A tryptophan set in a helix is the most distinctive residue of the site considered here, on a TIGR02293-family antitoxin component from Salinibacter ruber. The binder is a nanobody, numbered sequentially along its chain and not by an antibody scheme. All structures and changes in binding described here are predictions, and none has been measured.

Target: MSQNVMAVPTQRSTETISLPSYLPASEEPATETVEAIREGLPAEVLGWLKERLGLTAEELAGVIHISRRTMSRRKKEGRLKPDESERAVRLIRLYRRAAEVLGGPEEATGWLREKNFALGGETPLQFADTEPGARRVERLLGQIEHGIPT

Starting nanobody: QVQLVESGGGLVQTGDSLRLSCAASGRTSSIYSMGWFRQAPGKERELVAAIRWSDGSTYYADFAKGRFTISRDNAKNMLYLRMSSLKPEDTAVYYCAASSLKVDKYALALFGYWGQGTQVTVSS

Computed backbone of the complex, before any changes:
């Protein structure tokens, strides 16, 4: 018997992404996020990002602009610098948004790491290494969320 | 991981029919959905039709409804687009695309695997 294509089952519940305790559950309030960035995130966020997004050290280094040597040094120091922290928060924001739109963390990591025609053949992760690129990735997610016009 | 090869394009006249084929190979068990996109000169690439691989449910762009039929053969890992009543406006490069993401949306940005495209030219 045919399925009702036009009445797709209720969208999957957005799976909750477990964030590190030093980040707000949302970007609200913006003051707490600004303060966390200025203070510098705990260096453990590097390991968290690698694990959750399935990244190599090279991929992470490319997106947040921290060499592998610098990452080792930050782990010994215990904290990222503010600019490094901002880039980490940006990546986490994209990951959360992708999981919301695509239905879960596995879908988000899959999409972020696949080459994308809309991004000229780069992956969303590669594109997210600058603020304009990250905004473009967020815009793509918004387009996906609202579907293709009929 | 997934390789897609289109065939069946060519030069046809207004009113003709044409069937495009797409062979999928590689890690085809990971395919969740497939579709046909097209790109005419000077225009953005646009969805023509899509199909969910598991149950064969279909979606069509408005311009394709009533003229085009998407279908699949799961055993052969083949995707087809039968185009009838072709018009000069249908002139474009047609691309086969696949997505492994378990998302029931067919936005261009969700398709990670693409063929090289096949040219369809419809003359007056």
């Amino acid at each position: 018997m045919s399925q009702n294509v036009m009445a797709v089952p209720t969208q999957r519940s957005t799976e909750t992404i477990s964030l590190p305790s030093y980040l707000p559950a949302s970007e609200e309030p913006a003051t707490e996020t600004v303060e966390a960035i200025r203070e510098g995130l705990p260096a453990e966020v590097l390991g968290w990002l690698k694990e959750r997004l399935g990244l190599t050290a090279e991929e992470l280094a490319g997106v947040i602009h921290i060499s592998r040597r610098t990452m080792s040094r930050r782990k010994k120091e215990g904290r990222l610098k503010p600019d490094e922290s901002e880039r980490a928060v940006r990546l986490i924001r994209l990951y959360r948004r992708a999981a919301e739109v695509l239905g879960g963390p596995e879908e988000a990591t899959g999409w972020l790491r696949e080459k994308n025609f809309a991004l000229g053949g780069e992956t969303p992760l590669q594109f997210a290494d600058t603020e304009p690129g990250a905004r473009r990735v967020e815009r793509l997610l918004g387009q996906i969320e609202h579907g293709i016009p009929t | 991981q997934v390789q897609l090869v289109e065939s069946g394009g060519g030069l046809v006249q207004t009113g003709d029919s044409l069937r495009l084929s797409c062979a999928a190979s590689g890690r085809t068990s990971s395919i969740y959905s497939m579709g046909w996109f097209r790109q005419a000169p000077g225009k953005e690439r646009e969805l023509v039709a899509a199909i969910r691989w598991s149950d064969g449910s279909t979606y069509y762009a408005d311009f394709a409804k009533g003229r085009f039929t998407i279908s699949r053969d799961n055993a052969k890992n083949m995707l087809y687009l039968r185009m009838s009543s072709l018009k000069p406006e249908d002139t474009a490069v047609y691309y086969c695309a696949a997505s492994s993401l378990k998302v029931d949306k067919y936005a261009l940005a969700l398709f990670g695997y693409w063929g090289q495209g096949t040219q369809v030219t419809v003359s007056s």

In the starting model, CDR3 makes most of the contacts, touching the target's Trp111 and Ile144 among other residues. Framework residues Arg45 and Leu47 rest against the target's Phe117 and Ile148, respectively. Each variant makes one substitution in the working design, the best nanobody so far, and is compared with it.

## Variant 1: Ser57Gly

Ser57, in CDR2, has no consistent contact with the target. With glycine here, the variant is superior by the score and becomes the working design. Gly57 also makes no lasting contact, but the pose shifts: the binder's Ala109 gains the target's Leu140, while its Lys105 leaves Ile144. Any benefit is probably indirect, perhaps through added backbone freedom in CDR2.

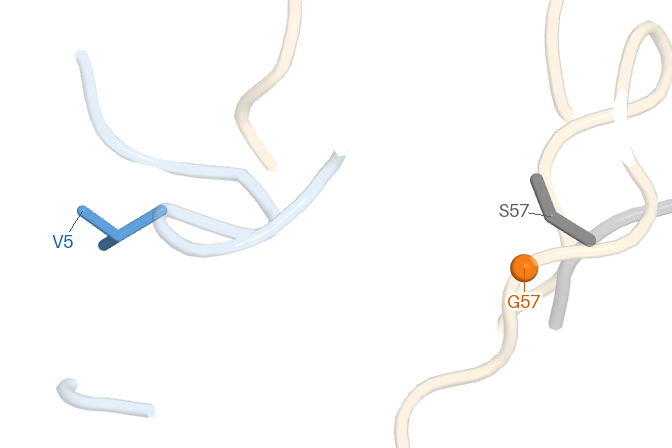
Ser57Gly with target Val5; close-ups show the old side chain in gray, the new one in orange and target residues in blue. The close-ups each come from a single predicted structure, whose polar contacts are dashed; the text counts only contacts that most of the models share.

## Variant 2: Ala107Tyr

Ala107, in CDR3, lies against the target's Ile144. Tyrosine at this position is far inferior by the score, and alanine stays. The complex cannot be modelled with confidence, so no new contacts can be described. A large ring may not fit where a methyl group meets the helix.

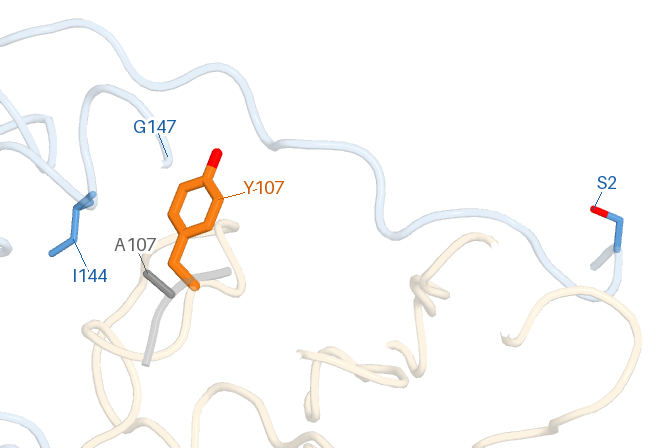
Ala107Tyr with target Ser2, Ile144 and Gly147.

## Variant 3: Asp104His

Histidine replaces Asp104, a CDR3 residue without a stable partner on the target. The score ranks the variant as inferior, and it is set aside. His104 only grazes the target's Asn4. The contacts do not explain the decline.

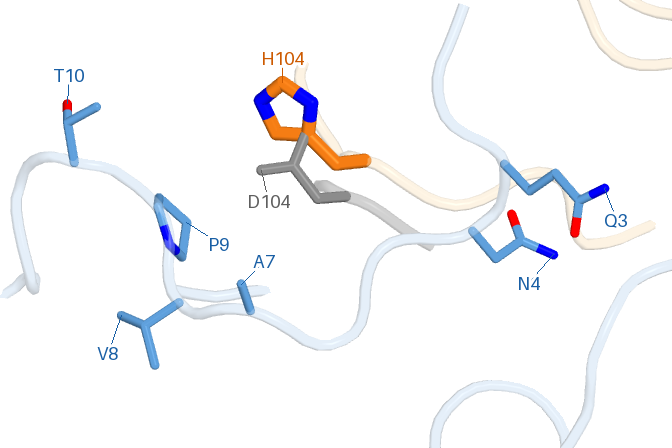
Asp104His with target Gln3, Asn4 and Ala7 through Thr10.

## Variant 4: Leu101Lys

Leu101, in CDR3, covers the target's Gly110 and Trp111. The lysine variant proves far inferior by the score and is dropped. It yields no reliable pose. Although target glutamates lie nearby, a flexible, charged chain is probably a poor cover for this largely nonpolar patch.

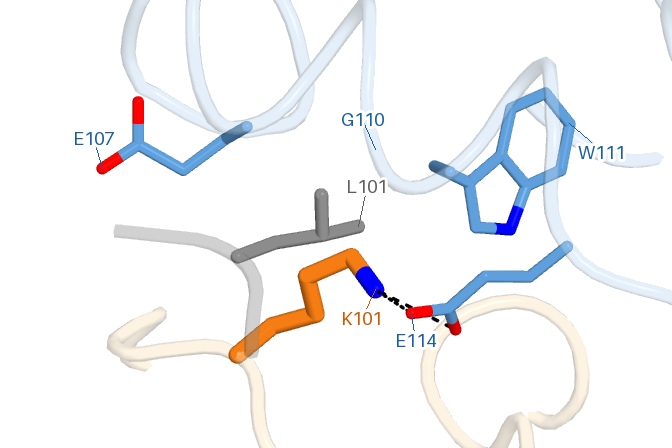
Leu101Lys with target Glu107, Gly110, Trp111 and Glu114.

## Variant 5: Leu110Thr

This substitution shortens Leu110, a CDR3 residue packed against the target's Ile144. By the score it is inferior, so leucine remains. Thr110 hardly reaches Ile144, and in the shifted pose the binder's Leu101 loses Gly110 while its Lys105 gains Gly147. The smaller, more polar side chain likely gives up useful hydrophobic packing.

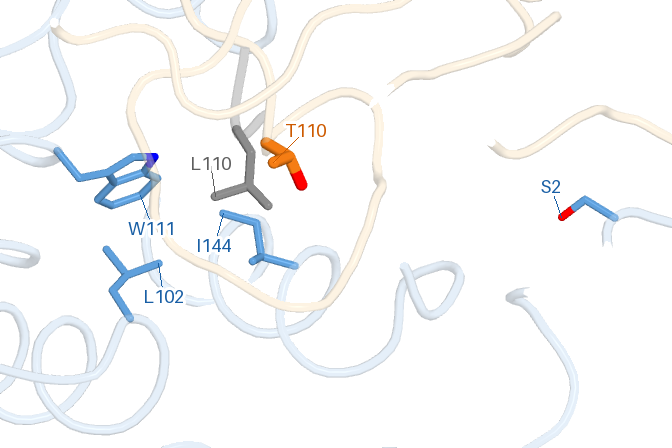
Leu110Thr with target Ser2, Leu102, Trp111 and Ile144.

## Variant 6: Val103Thr

Val103, in CDR3, contacts the target's Leu102. Threonine gives a variant far inferior by the score, which is not kept. No dependable pose emerges. Because the two side chains have nearly the same shape, the likely cost is placing a hydroxyl where a methyl group faced a hydrophobic partner.

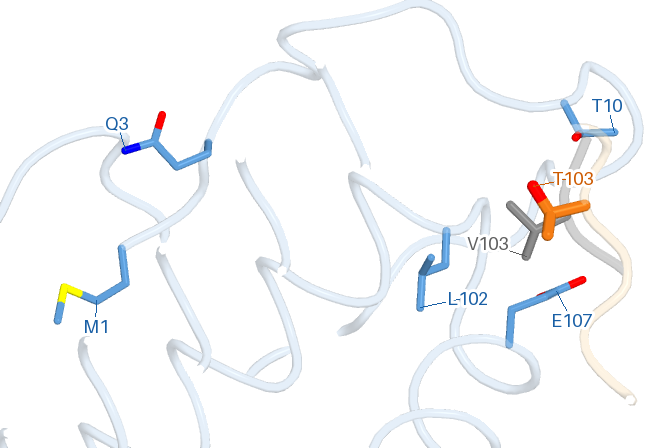
Val103Thr with target Met1, Gln3, Thr10, Leu102 and Glu107.

## Variant 7: Leu101Tyr

Tyrosine takes the place of Leu101, the CDR3 residue lying over the target's Gly110 and Trp111. The result is superior by the score and is adopted as the working design.

Tyr101 packs against the target's Leu102, Glu107 and Trp111, and hydrogen-bonds to Glu114 and the backbone of Trp111. The pose shifts, bringing the binder's Lys105, Ala107 and Leu108 against Gly147, Gln143 and Ala118, respectively. Tyrosine seems suited to this mixed surface, with a ring for the nonpolar part and a hydroxyl for its polar edge.

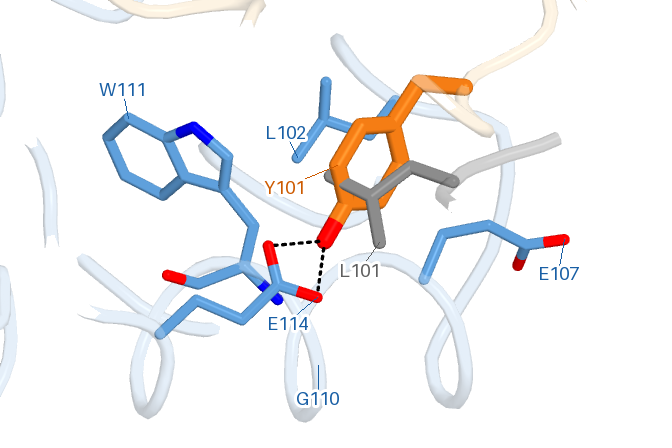
Leu101Tyr with target Leu102, Glu107, Gly110, Trp111 and Glu114.

## Variant 8: Leu108Gly

Leu108, in CDR3, rests on Phe117 and Ala118 in a target loop. Removing its side chain leaves a variant far inferior by the score, and the working design is unchanged. The nanobody can no longer be placed with confidence. Glycine presumably uncovers the hydrophobic patch and may also loosen CDR3.

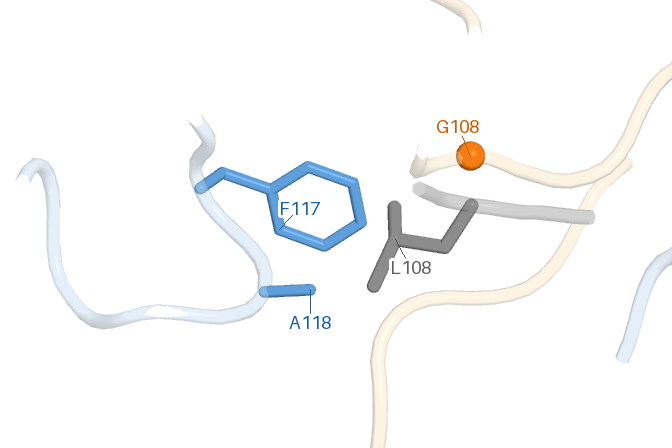
Leu108Gly with target Phe117 and Ala118.

## Variant 9: Tyr101Arg

Arginine replaces Tyr101, which packs against the target's Leu102, Glu107 and Trp111 and hydrogen-bonds to Trp111 and Glu114. This variant is far inferior by the score, and tyrosine is retained.

Arg101 touches Gly110 and Trp111 and forms a salt bridge with Glu114. However, the pose moves, and the binder's Ala107 and Leu108 lose Gln143 and Ala118. Taken with the lysine result, this suggests that a complementary charge cannot replace hydrophobic packing here.

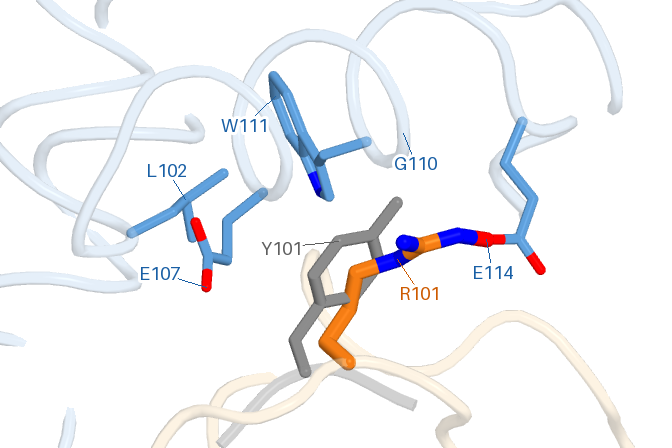
Tyr101Arg with target Leu102, Glu107, Gly110, Trp111 and Glu114.

## Variant 10: Ala109Gly

Ala109, in CDR3, hydrogen-bonds through its backbone to the target's Trp111 and Asn116 and packs against Leu140 and Ile144. The score places the glycine variant as far inferior, and it goes no further. Its pose is uncertain. Glycine could in principle make the same hydrogen bonds, so the methyl group probably matters for packing or for steadying the backbone.

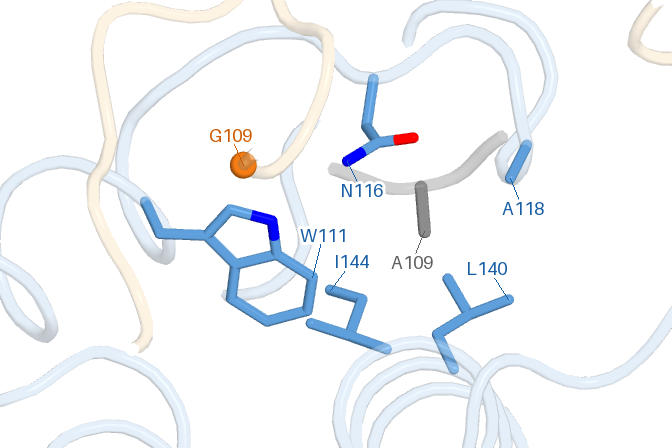
Ala109Gly laid onto the working design's pose, with target Trp111, Asn116, Ala118, Leu140 and Ile144.

## Variant 11: Leu108Tyr

Here tyrosine replaces Leu108, the CDR3 contact for the target's Phe117 and Ala118. It is inferior by the score and is not carried forward.

Tyr108 keeps both partners. Elsewhere, the binder's Arg52 and Asp104 gain hydrogen bonds to Thr150 and its Tyr59 meets Ile148, while its Ala107 loses Gln143. These changes do not clearly explain the result, though a flat ring may fit the patch less well than a branched chain.

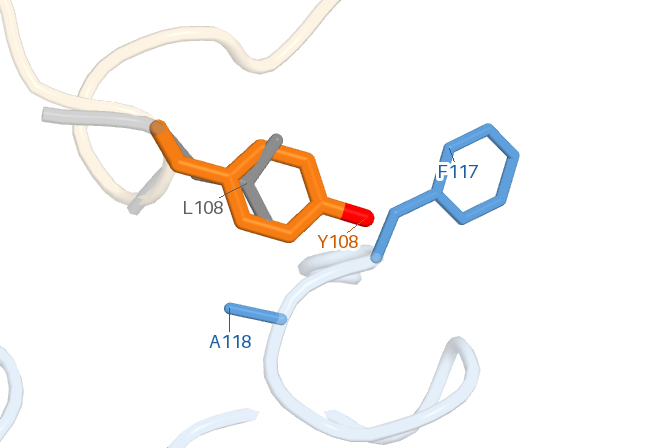
Leu108Tyr with target Phe117 and Ala118.

## Variant 12: Leu108Phe

Phenylalanine is substituted for the same Leu108, beside the target's Phe117 and Ala118. Far inferior by the score, the variant is discarded. No trustworthy pose is found. With glycine and both aromatic residues trailing leucine, shape appears to matter as well as hydrophobicity. Why phenylalanine fares worse than tyrosine is unclear.

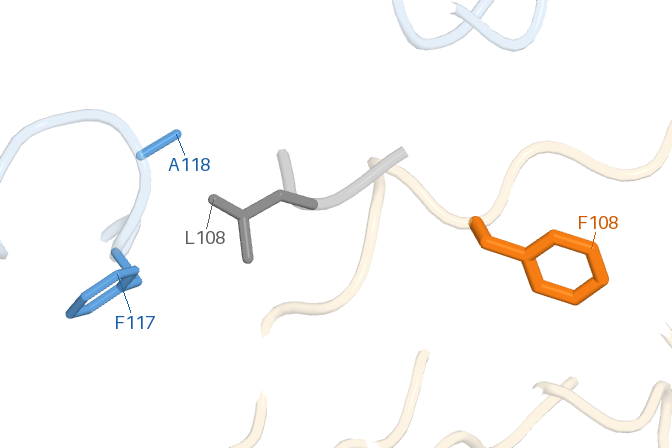
Leu108Phe laid onto the working design's pose, with target Phe117 and Ala118.

## Variant 13: Gly112Thr

Gly112, in CDR3, only brushes the target's Glu114 and Lys115. Threonine makes the variant superior by the score, and the substitution joins the working design.

Thr112 both packs against Glu114 and hydrogen-bonds to it. The binder's Arg52 and Asp104 also gain hydrogen bonds to Thr150, and its Tyr59 reaches Ile148. Those three contacts appeared with Leu108Tyr too, so they do not ensure an improvement. The likelier advantage is a small, neutral hydrogen-bond donor beside the carboxylate, perhaps with a stiffer loop.

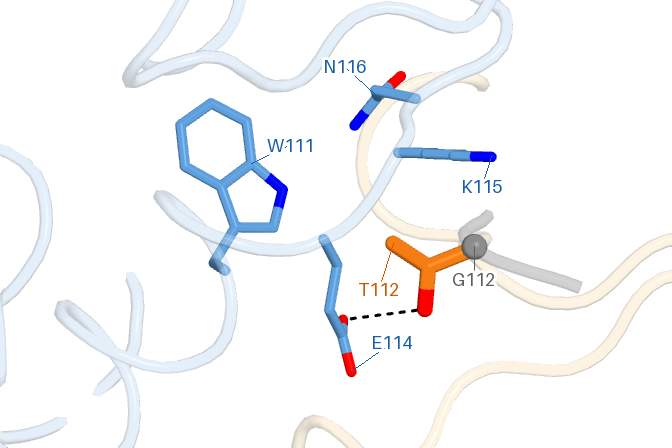
Gly112Thr with target Trp111, Glu114, Lys115 and Asn116.

## Variant 14: Ala107Tyr

Tyrosine again replaces Ala107, which contacts the target's Ile144, this time in a CDR3 carrying Tyr101 and Thr112. The outcome is far inferior by the score, and alanine is kept.

Tyr107 packs against the target's Gln143 and hydrogen-bonds to it, but Ile144 is no longer its partner. The contacts of the binder's Arg52, Tyr59 and Asp104 with Ile148 and Thr150 disappear. The bulky ring may crowd out the target's C-terminal segment, consistent with limited room at this position.

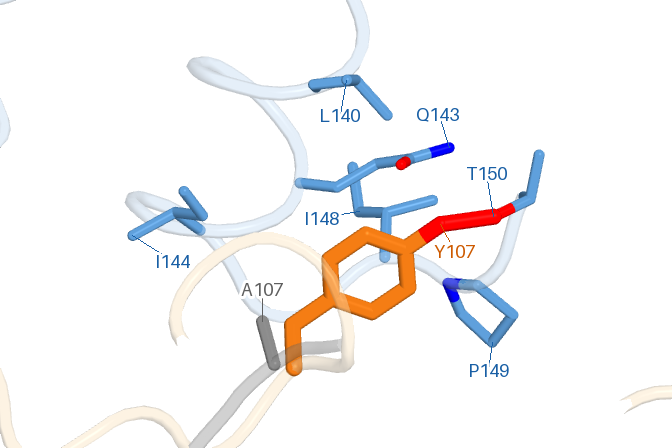
Ala107Tyr with target Leu140, Gln143, Ile144 and Ile148 through Thr150.

## Variant 15: Thr112Glu

Glutamate replaces Thr112, the CDR3 residue that packs against and hydrogen-bonds to the target's Glu114. By the score the variant is far inferior, leaving threonine in place. There is no confident model of the complex. The substitution removes a donor and probably sets two negative charges side by side.

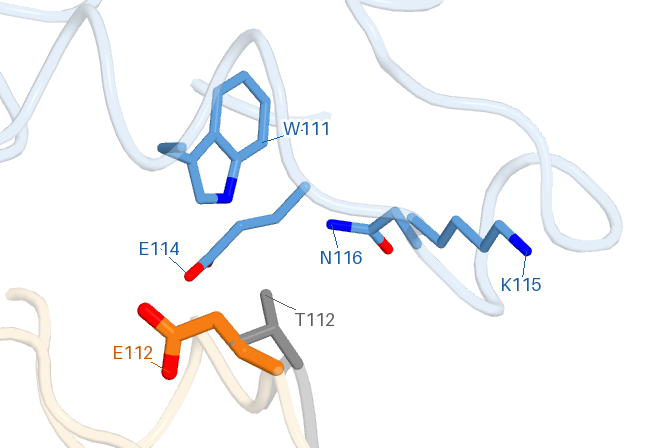
Thr112Glu laid onto the working design's pose, with target Trp111, Glu114, Lys115 and Asn116.

## The resulting design

The best design overall is Ser57Gly + Leu101Tyr + Gly112Thr. It is far superior to the starting nanobody by the score, and its interface is predicted with confidence.

Final nanobody: QVQLVESGGGLVQTGDSLRLSCAASGRTSSIYSMGWFRQAPGKERELVAAIRWSDGGTYYADFAKGRFTISRDNAKNMLYLRMSSLKPEDTAVYYCAASSYKVDKYALALFTYWGQGTQVTVSS

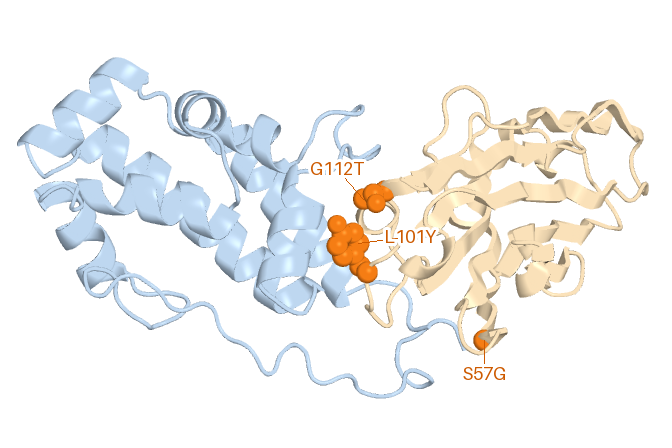
The final complex, with the target in pale blue, the binder in pale orange and side chains that differ from the start as orange spheres.

## What the target favors

In the final model, CDR3 carries most of the interface, and the binder's framework residues Arg45 and Trp114 join Leu108 on the target's Phe117. The target's C-terminal segment is held by the binder's Arg52 and Tyr59 and by backbone hydrogen bonds from its Asp104 and Tyr106. The binder's Lys105 bonds to the backbone of Glu145 but lies near the like-charged Arg12, a possible liability that remains untested.

The predictions favor closely fitted nonpolar side chains at the centre: the binder's Val103 against Leu102, Leu108 against Phe117, and Leu110 against Ile144. Alanine is preferred at binder positions 107 and 109, both beside Ile144, with the backbone of Ala109 bonded to Trp111 and Asn116. Around the target's Glu114, the predictions favor neutral hydrogen-bond donors, namely Thr112 and Tyr101, whose ring also covers Trp111. Glycine at binder position 57 appears to help indirectly.

The changes predicted to weaken binding, and so to avoid, are positive charge at binder position 101, negative charge at 112, threonine at 103 or 110, histidine at 104, aromatic bulk at 107 or 108, and glycine at 108 or 109.